The target is protein VraC from Staphylococcus massiliensis.

Target sequence: MIEGAFSKEEVEAYTSIFGLDDRDGVPPLYLASVWPKFKMFQPFHRAEILLLKTSVSVHDILEVHTSYRFQLTHIRTKVLRGSIYYTFKLSVFKQSTLIVEVTQTFVQSEVSHEIFS

Starting minibinder sequence: LFEYIQRLKEELAGGEFPLAEAQLRIIEAAVAEGVVIGRETGLTVTVDVDYEFFRDENGRRFVRATITITTDEEVYVYTVVVRLRPPRRR

Structure prediction before any mutation:
Amino acid sequence: MIEGAFSKEEVEAYTSIFGLDDRDGVPPLYLASVWPKFKMFQPFHRAEILLLKTSVSVHDILEVHTSYRFQLTHIRTKVLRGSIYYTFKLSVFKQSTLIVEVTQTFVQSEVSHEIFS
Amino acid sequence: LFEYIQRLKEELAGGEFPLAEAQLRIIEAAVAEGVVIGRETGLTVTVDVDYEFFRDENGRRFVRATITITTDEEVYVYTVVVRLRPPRRR
């Protein structure tokens, strides 16, 4: 579990790119996109990994300049028909209260190649 | 209402996008809409995006995204179809 906070400046840079309203705090996918990106989305630049499913639960708004705790959990790896399916969950807490949760499922191998070819 | 989903559809209409970009734009719009609904209702919101990949009779590649936004009170479902840019390699 890691601790961190979001600066207003980095959030504004992100929201301006996607045309999002700053009133709604830190976009949940800023965290899910940026933080896992250094660890979970490194294979994203390889054609063998395909995002199949994203689920986001929002219990409250993520605020700038507020300390949160982040927990990355590997939920499942499943092999089916020569493909490998990975499910990861990122949970974001303020103290002990769950604020946002992002679950993503990826597939690796021939399924990714076939879709792109 | 549902401004982010409507804008997403307009931005993606008639275009051809790399898969990674299409998925990112779809997820961001869906989650942004979910955040708005959560703010307006005060309820916990779950946003699910499921992708289906297909080709038409001419071999054009598409992704169909089914966006489901769920609260304790209501379920909202949207479908967005995006034409995919061919992979840039051989």

All structures and binding outcomes described here come from computation, not from experiment.

The first mutant, I27D, is predicted to strengthen binding. In the binder's second helix, isoleucine rests against target L29 and T54. Aspartate keeps both contacts and adds a hydrogen bond to T54, so a polar partner for that hydroxyl probably accounts for the gain. This mutant becomes the reference, the design on which further replacements are made and judged.

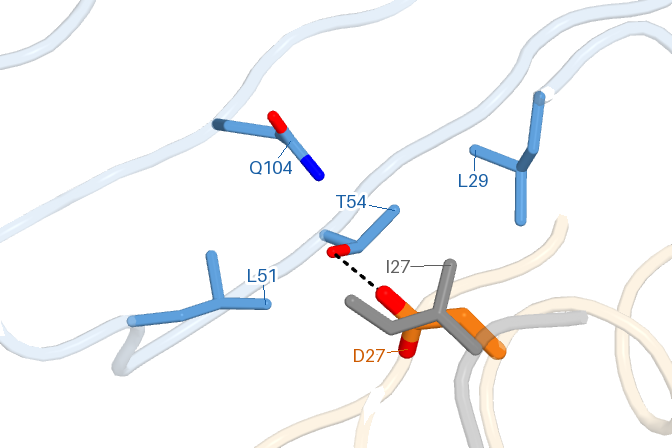
I27D beside target L29 and T54, with the old side chain in gray, the new one in orange and target residues in blue. Each close-up shows one of several predicted models, with close polar atoms joined by dashes; the text goes by what most predictions agree on, which may be fewer bonds.

R7E leaves predicted binding about the same. Arginine in the binder's first helix donates a hydrogen bond to the backbone of target G19, whereas glutamate finds no lasting partner. New bonds from binder R55 and R61 to the backbone of target E114 and I115 may compensate. The reference keeps R7.

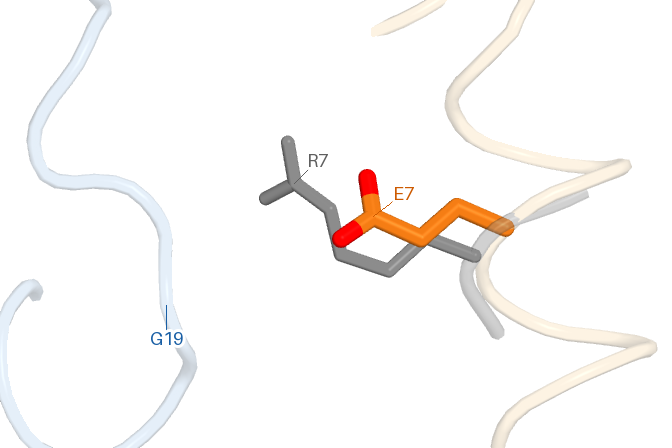
R7E near target G19.

Y4F+L24Y+D50S scores level with the reference and is not adopted. Binder Y24 gains a hydrogen bond to target Y14 as binder E28 loses its own. Binder F4 lacks the hydroxyl that bonded to target D22, and serine at strand position 50 gives up the salt bridge to target K53. Gains and losses may roughly cancel.

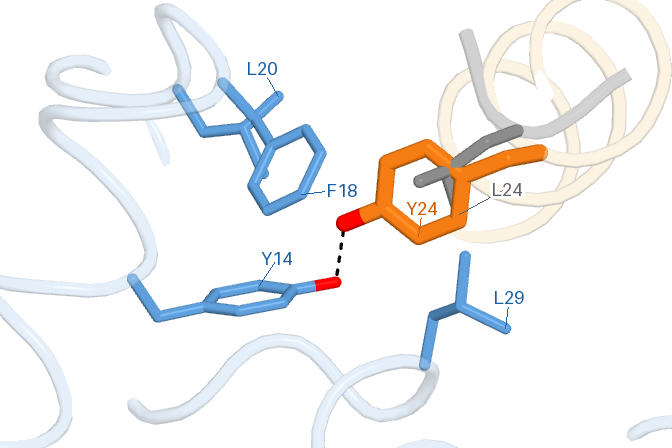
L24Y with target Y14, F18, L20 and L29.

For Y4H+E28D+G38L, the predicted effect is positive. Leucine at position 38 of the second helix reaches target H59 and D60, where glycine offered no side chain. The shorter acid at binder position 28 exchanges a hydrogen bond to target Y14 for a salt bridge with target R23, while binder H4 loses the bond to target D22. The added leucine surface is a plausible benefit, although no replacement is tested alone. All three enter the reference.

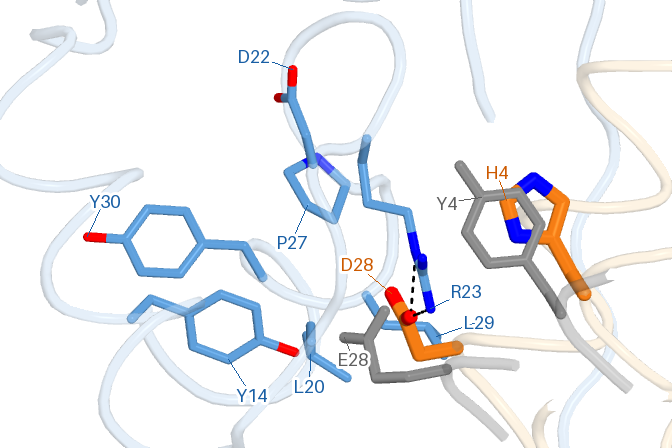
E28D and Y4H among target Y14, L20, D22 and R23.

D27M is predicted to destabilize the complex. Methionine still lies against target L29 and T54, but the hydrogen bond to T54 disappears. Like the original isoleucine, it suggests that nonpolar contact alone serves this site less well. The reference retains D27.

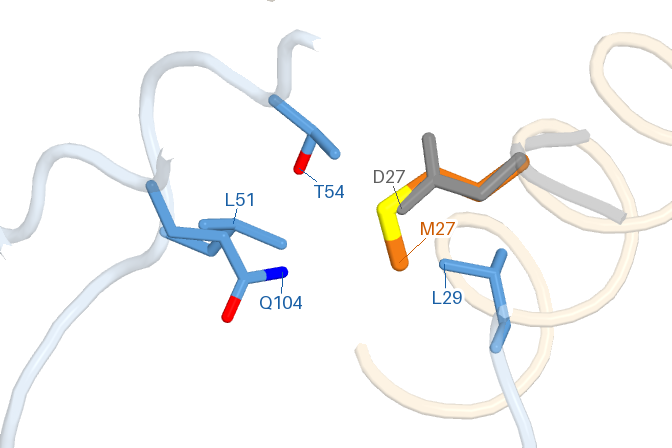
D27M beside target L29, L51, T54 and Q104.

Q23E+V31L+D48E scores far below the reference and is discarded. In the second helix, binder Q23 hydrogen bonds to the backbone of target L51; glutamate, which lacks the amide donor, does not. Binder L31 meets the same target P28, L29 and V56 as valine, perhaps with too much bulk. On the strand, binder E48 trades a hydrogen bond to target S55 for a salt bridge with target K53. Any of these could contribute to the drop.

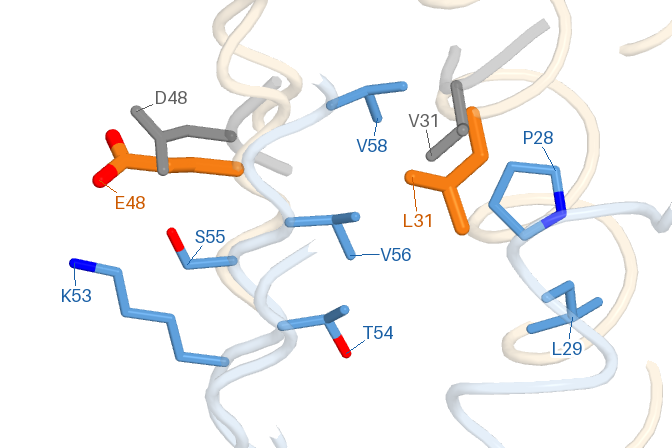
V31L and D48E with target P28, L29, K53, S55 and V56.

With L24I+V35Q+F53G, the modelled interaction is essentially unchanged, and the reference stands. Binder I24 preserves the contact with target F18, and binder Q35 touches target P28 as well as I61. Removing the ring at binder position 53 sacrifices contact with target L50, a loss that appears either minor or offset by the other changes.

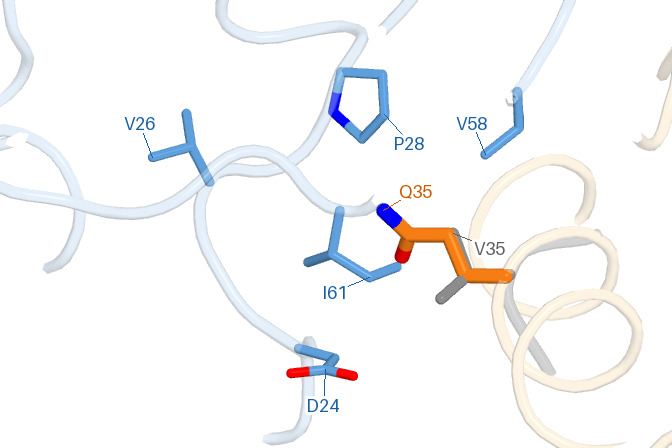
V35Q near target D24, P28, V58 and I61.

D28N+L38S+R39S+Y51L is predicted to weaken binding greatly. Binder positions 28 and 39 lose their salt bridges to target R23 and D24, although the new asparagine bonds to target Y14. Binder S38 falls short of target H59 and D60. At binder position 51, leucine only grazes target L51 and L52, and the backbone pairing with the latter is lost. The damage is probably cumulative, and none of the replacements is kept.

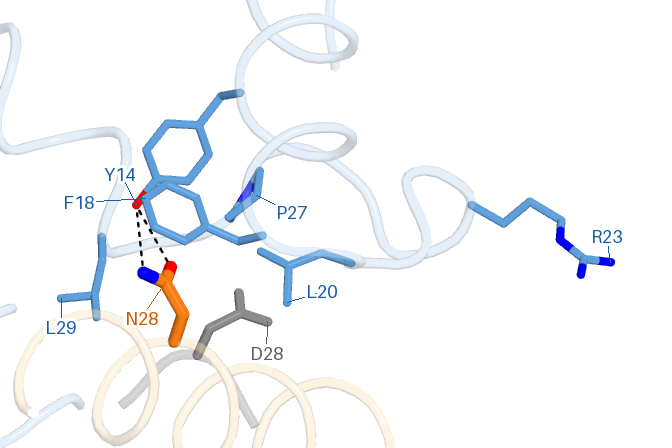
D28N among target Y14, L20, R23 and L29.

The predicted effect of D28W is negative. The indole lies against target Y14 and L20 but cannot replace the salt bridge to target R23. A polar interaction seems more valuable here than a large aromatic surface, so the reference keeps D28.

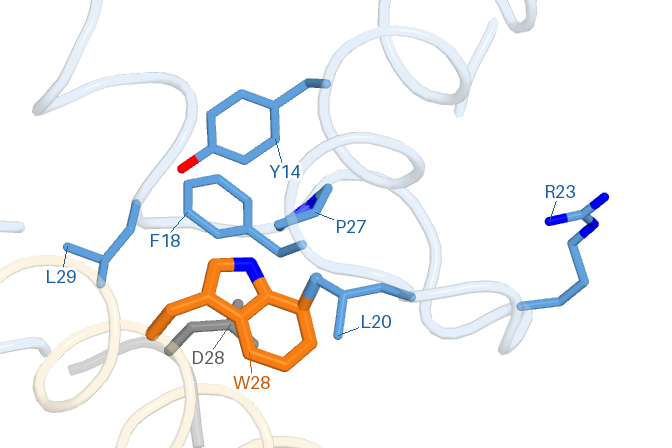
D28W with target Y14, F18, L20 and R23.

Q23E+L38F+T44V+D48N scores far below the reference and is set aside. Its position on the target cannot be modelled reliably, so there are no new contacts to explain the result. In the reference, binder Q23, T44 and D48 hydrogen bond to target L51, H59 and S55, respectively, and binder L38 covers target H59 and D60. Q23E now appears in two steep declines, which casts suspicion on it without isolating it.

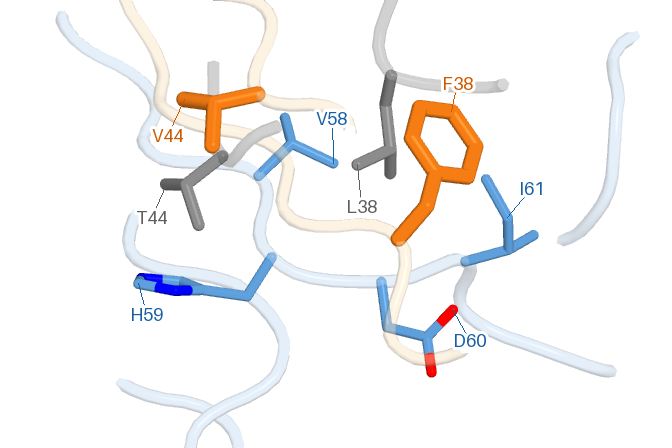
L38F and T44V, laid onto the reference pose, near target V58, H59, D60 and I61.

Y51F has a neutral predicted effect. Phenylalanine on the binder strand maintains both the packing against target L51 and L52 and the backbone hydrogen bond to L52. The tyrosine hydroxyl therefore looks dispensable, but its removal brings no gain and Y51 stays.

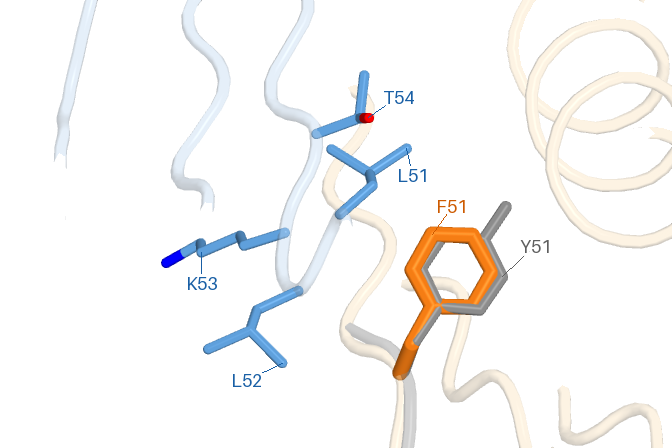
Y51F alongside target L51, L52, K53 and T54.

The modelled interaction gets weaker with H4F+D27Y+R90Q. Binder Y27 extends to target V56 but forfeits the hydrogen bond to target T54, and binder V31 loses contact with target L29. Binder F4 settles against target D22 and R23, while loop position 90 has no steady partner before or after. The result is consistent with a preference for aspartate at binder position 27, and the reference is unchanged.

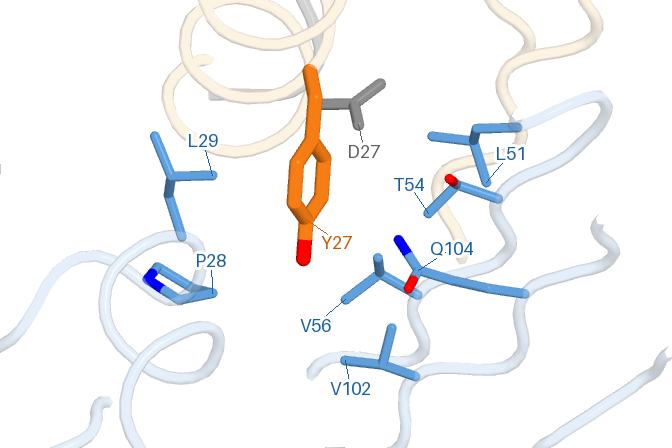
D27Y among target P28, L29, T54 and V56.

L24F+D27S+A29S+L38I is predicted to destabilize the complex severely and is rejected. Binder S27 only brushes target L29 and T54, apparently too short to keep the hydrogen bond. Binder I38 contacts target V58 instead of H59 and D60, and binder S29 remains at the margin near target R23. The ring of binder F24 adds contact with target Y14, but the losses at positions 27 and 38 may outweigh any benefit.

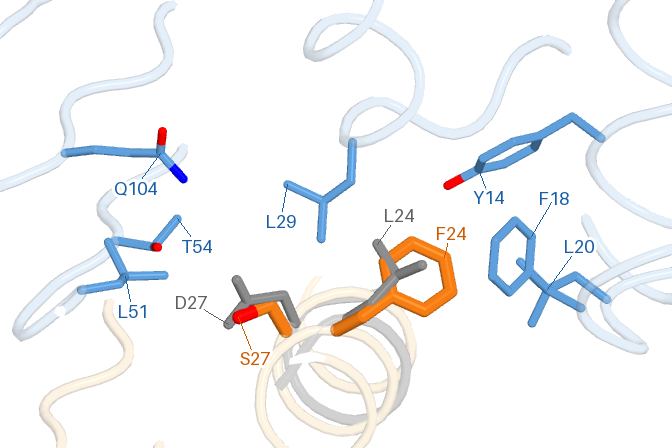
D27S and L24F with target Y14, F18, L29 and T54.

Q6L+K9L+D28E+L38G scores below the reference and is not carried forward. Positions 6 and 9 of the first helix make no steady target contact in either form. Binder E28 recovers the hydrogen bond to target Y14 at the expense of the salt bridge to target R23. Glycine at binder position 38 abandons target H59 and D60, a likely cost that cannot be separated from the other replacements.

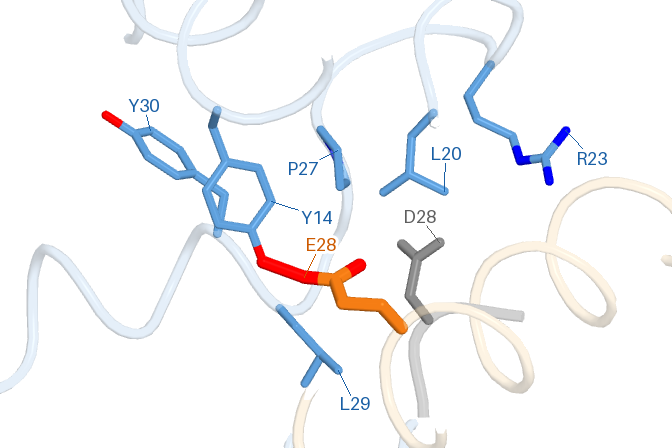
D28E near target Y14, L20, R23 and L29.

H4Y+L24R+D28E+D48N is predicted to stabilize the complex. Binder Y4 lies against target L20 and bonds to the backbone of target D21, while binder E28 bonds to target Y14 and touches target F18 and L29. Binder R7 is no longer close to the like charge of target R23 and engages the backbone of target F18 and G19. Binder R24 keeps the contact with target F18, and binder N48 those with target K53 and S55.

All four replacements enter the reference. Because D28E occurs both here and in the preceding mutant, its value cannot be read from either alone. The gain may come from a better fit around target residues 14 to 21 while binder L38 stays in place.

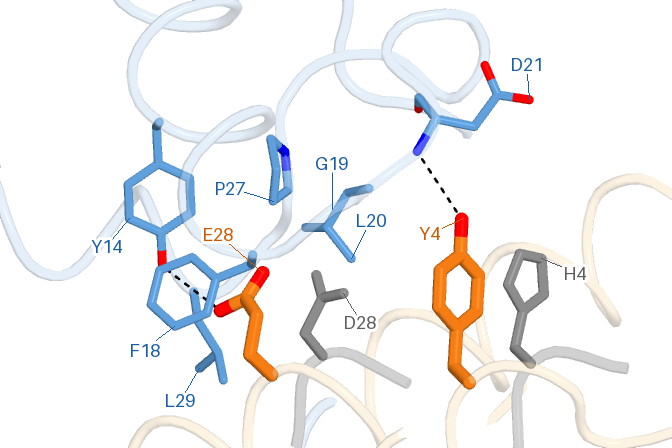
D28E and H4Y among target Y14, F18, L20, D21 and L29.

For V31F+V36Y+V47L, the predicted effect is strongly negative, and the reference holds. Binder F31 leaves target P28 and L29 and lies against target V56 and V58. Binder L47 keeps its backbone bond to target V56 and adds side-chain contact there, while binder Y36 finds no steady partner. Binder Y4 and R7 also lose hydrogen bonds, suggesting that extra bulk near target V56 shifts the helices.

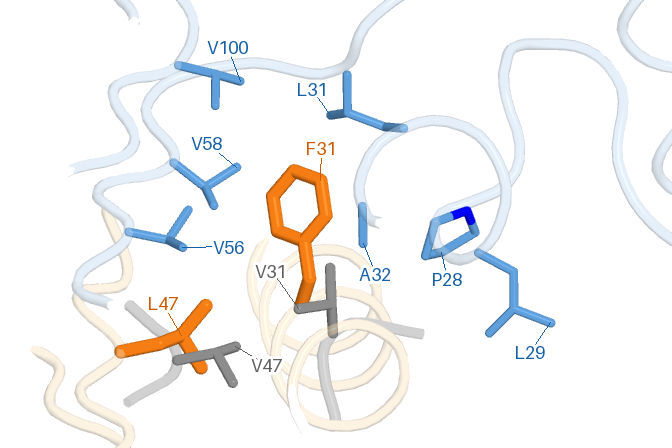
V31F and V47L with target P28, L29, V56 and V58.

The best design overall is the reference produced by H4Y+L24R+D28E+D48N. Positions 4 and 28 have returned to their original residues, so it differs from the start by L24R+I27D+G38L+D48N. It scores far above the starting design, and its interface is predicted with confidence.

Final sequence: LFEYIQRLKEELAGGEFPLAEAQRRIDEAAVAEGVVILRETGLTVTVNVDYEFFRDENGRRFVRATITITTDEEVYVYTVVVRLRPPRRR

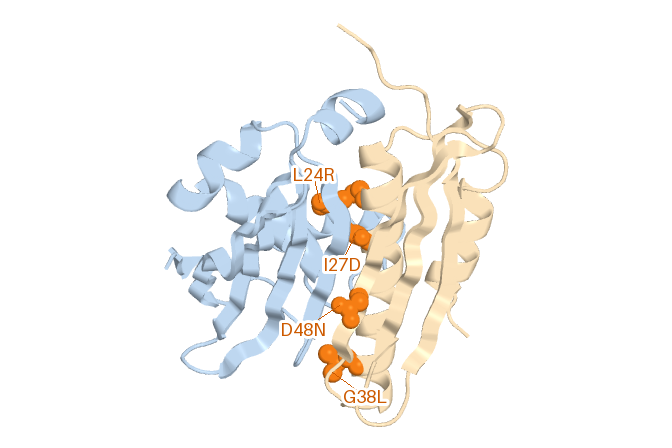
The whole final complex, with the target in pale blue, the binder in pale orange and side chains that differ from the start as orange spheres.

The predictions favor a binder that pairs a strand with VraC and lays a helix alongside it. Binder V45, V47, V49 and Y51 make backbone hydrogen bonds to target V58, V56, T54 and L52, respectively. Between them, polar side chains at binder positions 46, 48 and 50 meet target S57, S55 and K53. Either tyrosine or phenylalanine serves at position 51.

On the second helix, the clearest preference is for aspartate at 27, bonded to target T54. An acid is favored at 28, reaching target Y14 as glutamate or target R23 as aspartate. Evidence from combined replacements, which is less certain, supports glutamine at 23 for the backbone of target L51, a compact valine at 31 against target P28, L29 and V56, leucine at 38 over target H59 and D60, and arginine at 39 opposite target D24. Binder position 24 touches target F18 with varied side chains, and Y4 and R7 of the first helix hold the neighboring target backbone.

The predictions disfavor hydrophobic replacements for binder D27 and tryptophan at 28. They also argue against combinations that put glutamate at 23, enlarge V31, or remove the contacts made by L38 and R39.